# Designing a minibinder against an Acinetobacter PAAR protein

The target is a PAAR domain-containing protein from Acinetobacter, or possibly one domain of it.

Target sequence: MATPYITIGCPTSGGGKVISGNSMFLIDGIPVACVGDKATCPTHKVVATIVSGDPYMQIFGKAAARVNDSLSCGCKLLPQQNLVVQDNGGGSAQSSSASKAR

Starting minibinder, 91 residues: SEELKKFKVSKKQLKKFEKFIKKLTKAGIKTAKEFVKLAREFFKEQGLPEELVELMVKEAEKPAKHAASERTKAFTYMATEANIMEALANS

Here is the predicted structure of the unmutated complex.
């Protein structure tokens, strides 16, 4: 599985999204976000700051943020996901949870 | 490390390395092995001493041991070498 680093546009648990990042380091053409970068937070009605990241991935002294890293408001960074259920075993059509979130 | 402080990097060399990193991350480089290969070629073209290049690669191995995937390792190498280049350009 690919490493779930955060890029601009990644959602937050507070219903917001990441709005800044480092234009030098791109994943799929989208800037990686680090500690100090900003995300909107509708739940807390603030623009929050990323406060944790990968201590072993520091870009000019700022740790790159990952899925489940924290915002200053207490919310978490979430992956951008569009996966469907991959139940291969039974042939049953019980994939009711797929493609719900954005 | 103290061994790295013997070397100099110009601001121009740092800027070229930053462009090189952006190019690689835009192209979707996914392994540390691929990055190290391309970085060695880049540094040779820039005239950087082989000793400096090998020290930078060695310094990146330490944090890369904590990477969960090859993609993370690649980014760890890129970030570590960028940090070293910046430090040497500002010394």
């Amino acid at each position: 599985m690919a490493t779930p680093y955060i890029t601009i546009g990644c959602p937050t648990s507070g219903g917001g999204k990441v709005i800044s990042g480092n234009s030098m380091f791109l994943i799929d053409g989208i800037p990686v976000a680090c500690v100090g970068d900003k995300a909107t937070c509708p739940t807390h009605k603030v623009v929050a700051t990323i406060v944790s990241g990968d201590p072993y991935m520091q870009i000019f002294g700022k740790a790159a943020a990952r899925v489940n890293d924290s915002l200053s408001c207490g919310c978490k960074l979430l992956p951008q996901q569009n996966l469907v259920v991959q139940d291969n075993g039974g042939g049953s059509a019980q994939s009711s949870s797929a493609s719900k979130a954005r | 490390s103290e061994e790295l402080k013997k070397f100099k990097v110009s601001k121009k060399q740092l800027k070229k390395f930053e462009k090189f990193i952006k190019k690689l991350t835009k192209a979707g480089i996914k392994t540390a092995k691929e990055f190290v290969k391309l970085a060695r070629e880049f540094f040779k073209e820039q005239g950087l001493p082989e000793e400096l290049v090998e020290l930078m690669v060695k310094e990146a191995e330490k944090p890369a041991k904590h990477a969960a995937s090859e993609r993370t390792k690649a980014f760890t190498y890129m970030a570590t070498e960028a940090n070293i280049m910046e430090a040497l350009a500002n010394s």

The binding site is made of target loops. Binder helix 2 lies along target M24, F25 and L26, and helix 4 meets target Y56. Helix 5 runs from target Y5, past I27, M57 and F25, to F60.

All structures here are computer models, and every effect on binding is predicted from them rather than measured. Each candidate carries one mutation and is compared with the current lead, initially the starting design.

## E18P

E18P comes out behind in the prediction. Both glutamate and proline touch target M24, but proline lacks a backbone NH and may distort helix 2. Further along that helix, binder T25 loses its hydrogen bond to the target M24 backbone and its contact with target F25, while binder K22 leaves M24. New contacts on helix 5 apparently do not compensate.

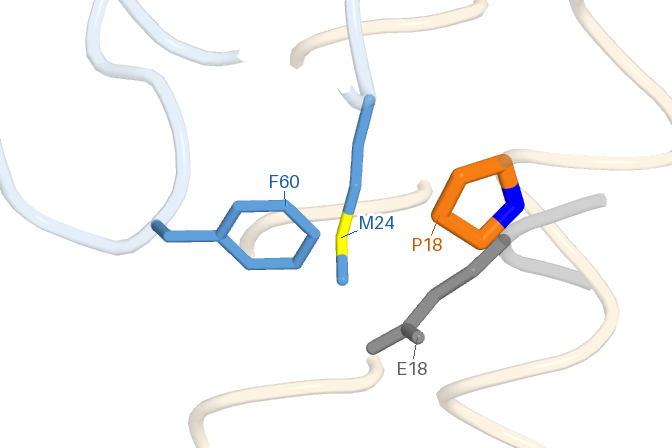
E18P beside target M24 and F60, with the old side chain gray, the new one orange and target residues blue. Throughout, dashed lines are the polar contacts of just the one model drawn; a bond that most other predictions lack is treated as absent in the text.

## F75M

F75M comes out ahead in the prediction and becomes the current lead. The phenylalanine in helix 5 rests against target F25, I27 and M57; methionine keeps I27 and M57 but gives up F25. Since the gain does not come from added contacts, a flexible chain may simply fit this hydrophobic patch better than a rigid ring.

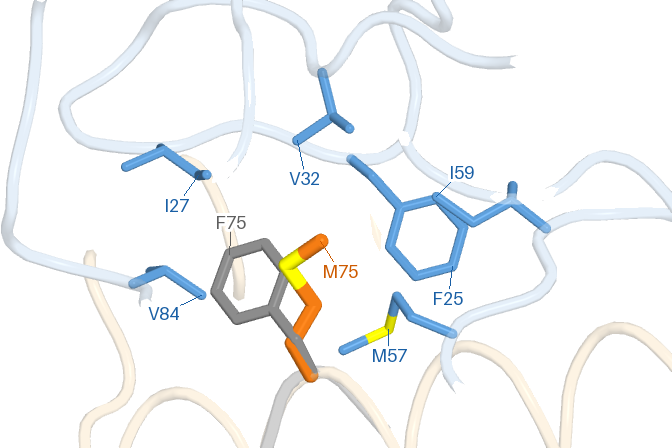
F75M among target F25, I27 and M57, with the old binder laid onto the new pose.

## T72S

T72S finishes level with the current lead and is not kept. Threonine in helix 5 leans on target Y5, whereas serine, a methyl group smaller, only grazes target A2 and Y5. Binder A79 meanwhile reaches target M57. The methyl appears to contribute little.

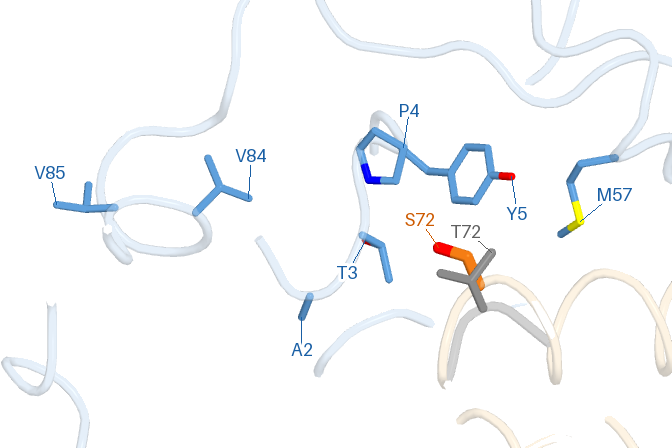
T72S near target A2 and Y5.

## T76M

T76M moves ahead in the prediction and joins F75M in the current lead. The short threonine in helix 5 only brushes target Y56 and M57, while methionine settles against both. Its longer, nonpolar chain probably fills space that threonine leaves open.

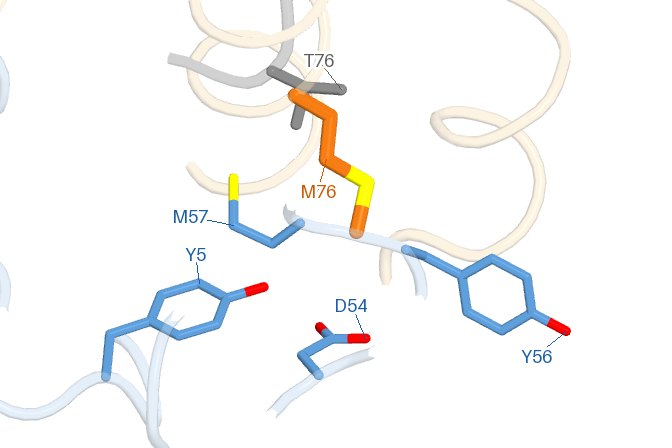
T76M beside target Y56 and M57.

## E86L

E86L leaves the prediction about even and is dropped. Glutamate and leucine both lie against target F60 from helix 5. Glutamate's methylene groups may already supply what the ring needs, leaving little to gain from a more hydrophobic residue.

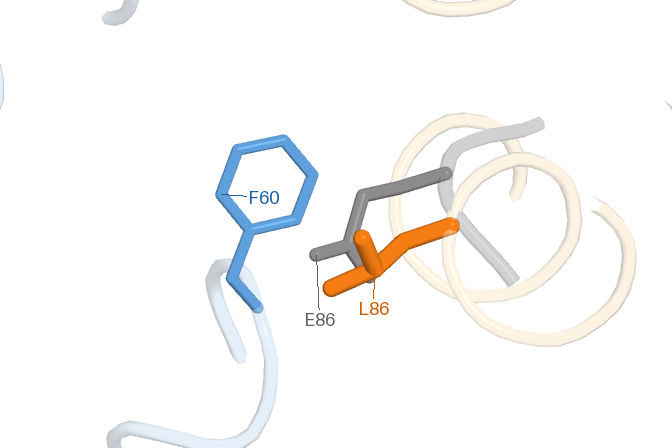
E86L next to target F60.

## I21Y

I21Y falls far behind in the prediction. Tyrosine touches target M24 and F25 just as isoleucine does, but binder T25 loses its hydrogen bond to the M24 backbone. Target F25 also loses binder A79 and gains binder M75. The bulky ring on helix 2 seems to unsettle the fit around it.

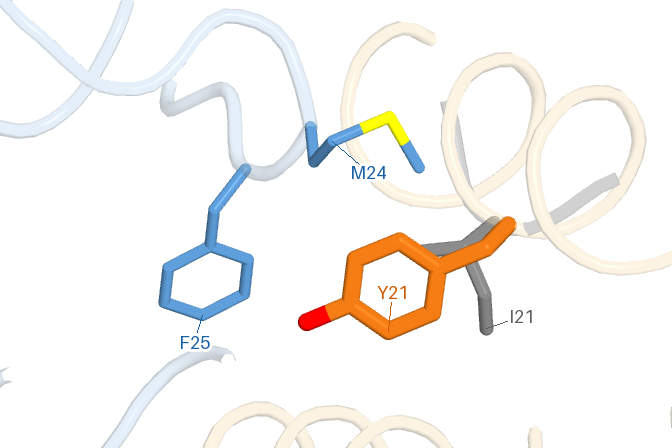
I21Y against target M24 and F25.

## R71K

With R71K the prediction is essentially unchanged, so arginine stays. At this helix 5 position it forms a salt bridge with target D28; lysine loses the bridge and rests on target T3. Exposed charge pairs often add little, because water solvates the separated partners well.

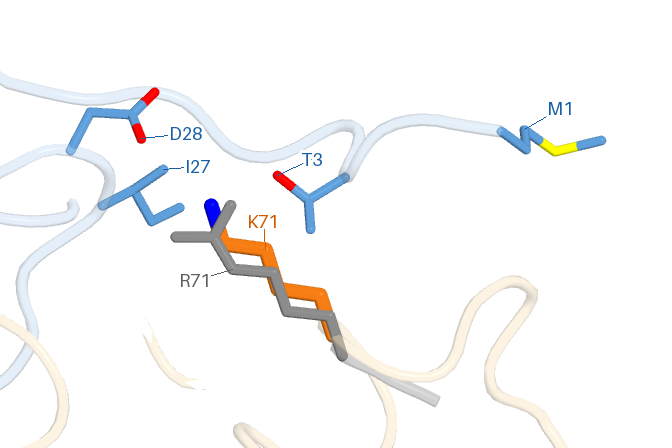
R71K near target T3 and D28.

## K73R

K73R comes out ahead in the prediction and is carried forward with F75M and T76M. Neither lysine nor arginine at this helix 5 position makes lasting contact with the target, although binder A79 now reaches target M57. The effect may be indirect, and the contacts do not settle its cause: T72S brings the same A79 contact without a gain.

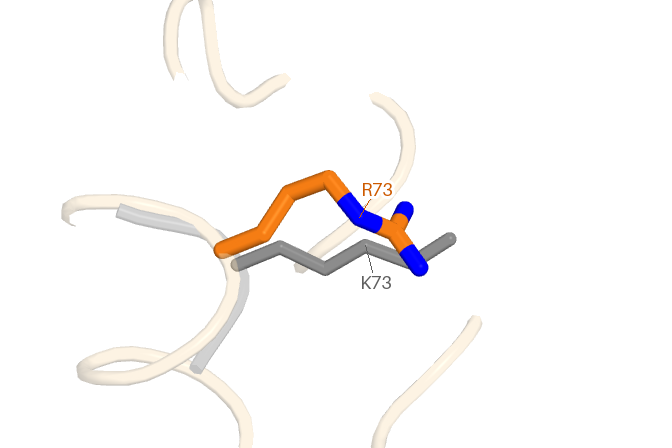
K73R, with no target residue close enough to be drawn.

## P63K

P63K ends up far behind in the prediction. Proline in helix 4 sits against target Y56, and with lysine the model finds no reliable binding arrangement. Proline rings often stack well on aromatic side chains, and they constrain the backbone; a flexible, charged lysine may forfeit both benefits.

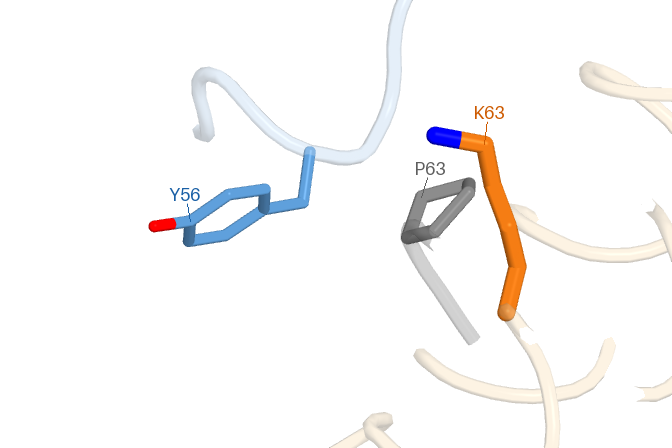
P63K beside target Y56, with the variant laid onto the earlier design's pose.

## M75V

M75V lands far behind in the prediction. In the current lead, binder M75 spans target Y5, I27 and M57, but valine reaches only M57. Binder T25 also loses target F25 and its hydrogen bond to the target L26 backbone, and binder R71 leaves target T3. Valine is probably too short, and its branched shape is less suited to a helix.

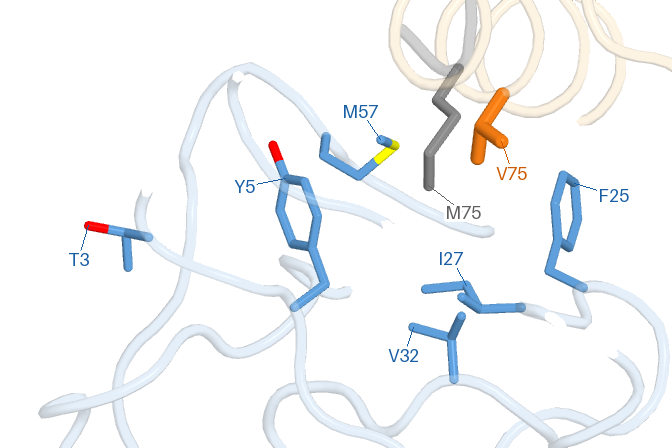
M75V among target Y5, I27 and M57.

## T25Y

The prediction puts T25Y far behind. Threonine in helix 2 hydrogen-bonds to the backbone of target M24 and L26 while touching target F25 and L26. Tyrosine keeps the nonpolar contacts but loses the hydrogen bonds, presumably because its hydroxyl sits too far out. Binder K26 also parts from target L26, and binder A79 from target M57.

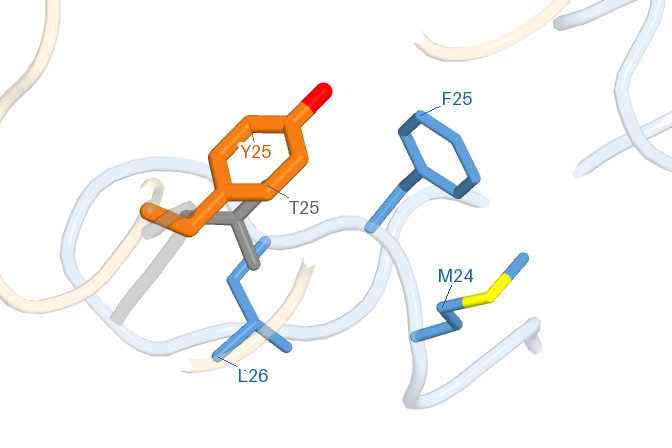
T25Y alongside target M24, F25 and L26.

## S69E

S69E comes out far behind in the prediction. In the current lead, this loop serine just before helix 5 hydrogen-bonds to the backbone of target A2. The glutamate candidate cannot be placed on the target with confidence. A longer, charged side chain probably cannot reproduce so close an approach.

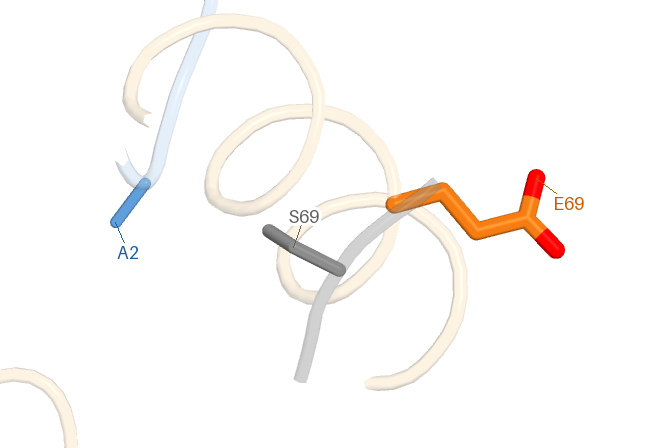
S69E near target A2, with the variant laid onto the earlier design's pose.

## M75S

M75S drops far behind in the prediction. Methionine covers target Y5, I27 and M57, whereas serine yields no dependable model of the complex. Small and polar, it likely leaves that patch unfilled. Together with valine and phenylalanine, this suggests that the position needs nonpolar reach, ideally with flexibility.

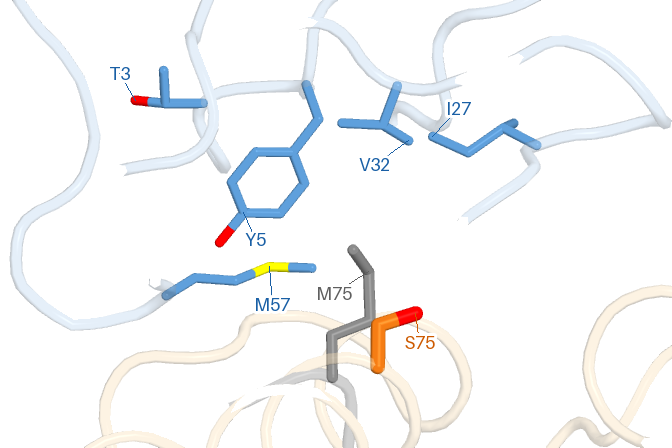
M75S near target Y5, I27 and M57.

## K26S

K26S runs even with the current lead, which keeps its lysine. The long lysine on helix 2 lies across target L26, while serine scarcely reaches it. That contact appears dispensable, perhaps because binder T25 also covers L26.

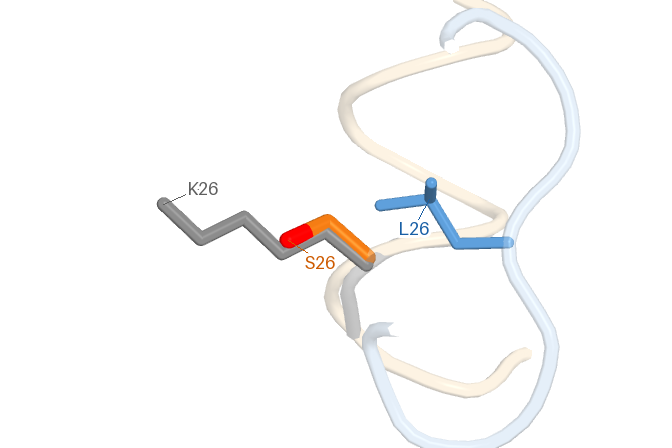
K26S beside target L26.

## R71Q

R71Q ties, near enough, with the current lead and is not adopted. Glutamine retains the contact arginine now makes with target T3 but loses the salt bridge to target D28. As with lysine, the bridge seems expendable, and here so does the positive charge.

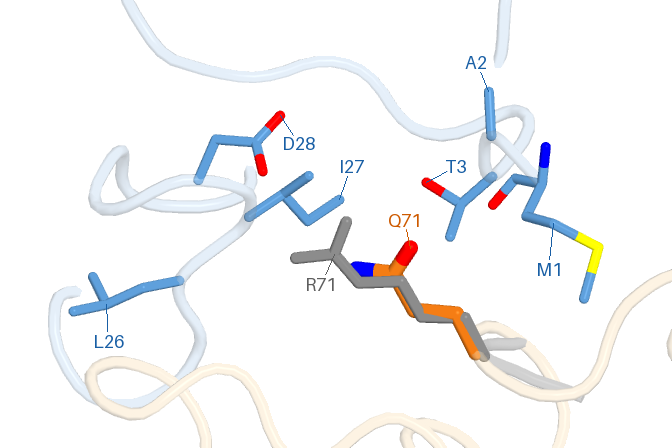
R71Q near target T3 and D28.

## I21E

I21E trails far behind in the prediction. Isoleucine nestles against target M24 and F25, but glutamate gives no trustworthy placement of the binder. Burying a carboxylate against these nonpolar residues would be costly. With tyrosine also faring poorly, both size and polarity appear to matter here.

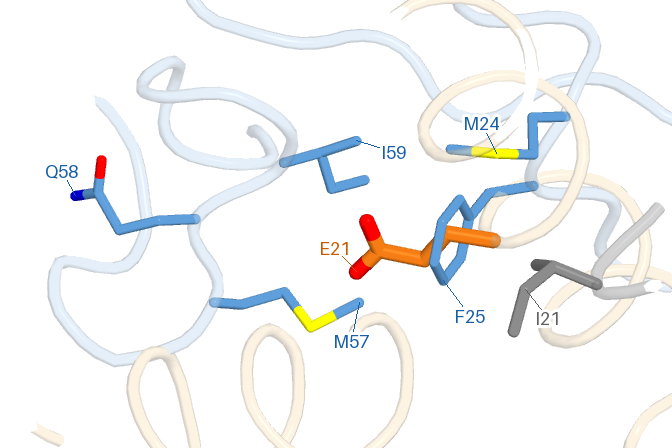
I21E near target M24 and F25, with the variant laid onto the earlier design's pose.

## T31S

T31S comes out behind in the prediction. Neither threonine nor serine at this binder loop position touches the target consistently, though binder A79 loses target M57. The contacts offer no direct explanation.

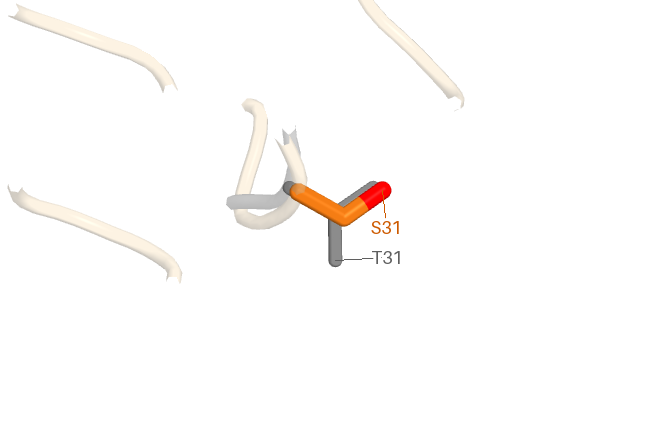
T31S, with no target residue close enough to be drawn.

## The final design

The best design combines K73R, F75M and T76M. It comes out far ahead of the start in the prediction, with a confidently modelled interface.

Final sequence: SEELKKFKVSKKQLKKFEKFIKKLTKAGIKTAKEFVKLAREFFKEQGLPEELVELMVKEAEKPAKHAASERTRAMMYMATEANIMEALANS

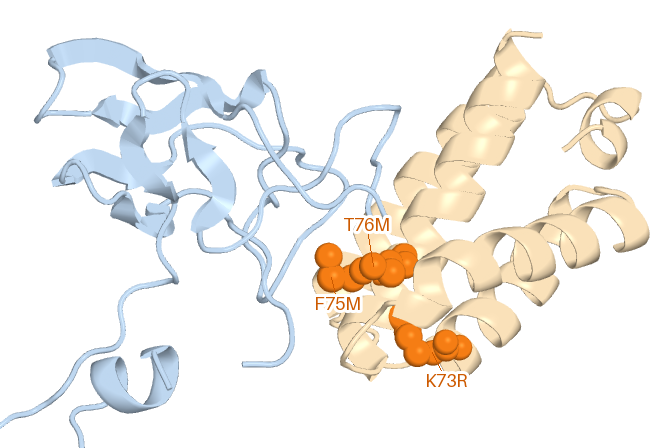
The final complex, with the target pale blue, the binder pale orange and side chains that differ from the start as orange spheres.

## What this target wants from a binder

The predictions favor long, flexible, nonpolar side chains around target M57: binder M75 reaching toward target Y5 and I27, and binder M76 toward target Y56. They also favor a medium-sized aliphatic residue at binder 21 against target M24 and F25, and proline at binder 63 against target Y56.

Small hydroxyl-bearing residues suit the exposed target backbone, with binder T25 bonding to M24 and L26, and binder S69 to A2. Binder N83 keeps its hydrogen bonds to the backbone of target Q58 and F60, though its importance is untested. Arginine is preferred to lysine at binder 73, and threonine to serine at 31, for unclear reasons. Binder positions 26, 71, 72 and 86 tolerate the substitutions tried.

The predictions disfavor proline at binder 18, bulky rings at 21 and 25, short side chains at 75, and the charged replacements tried at 21, 63 and 69.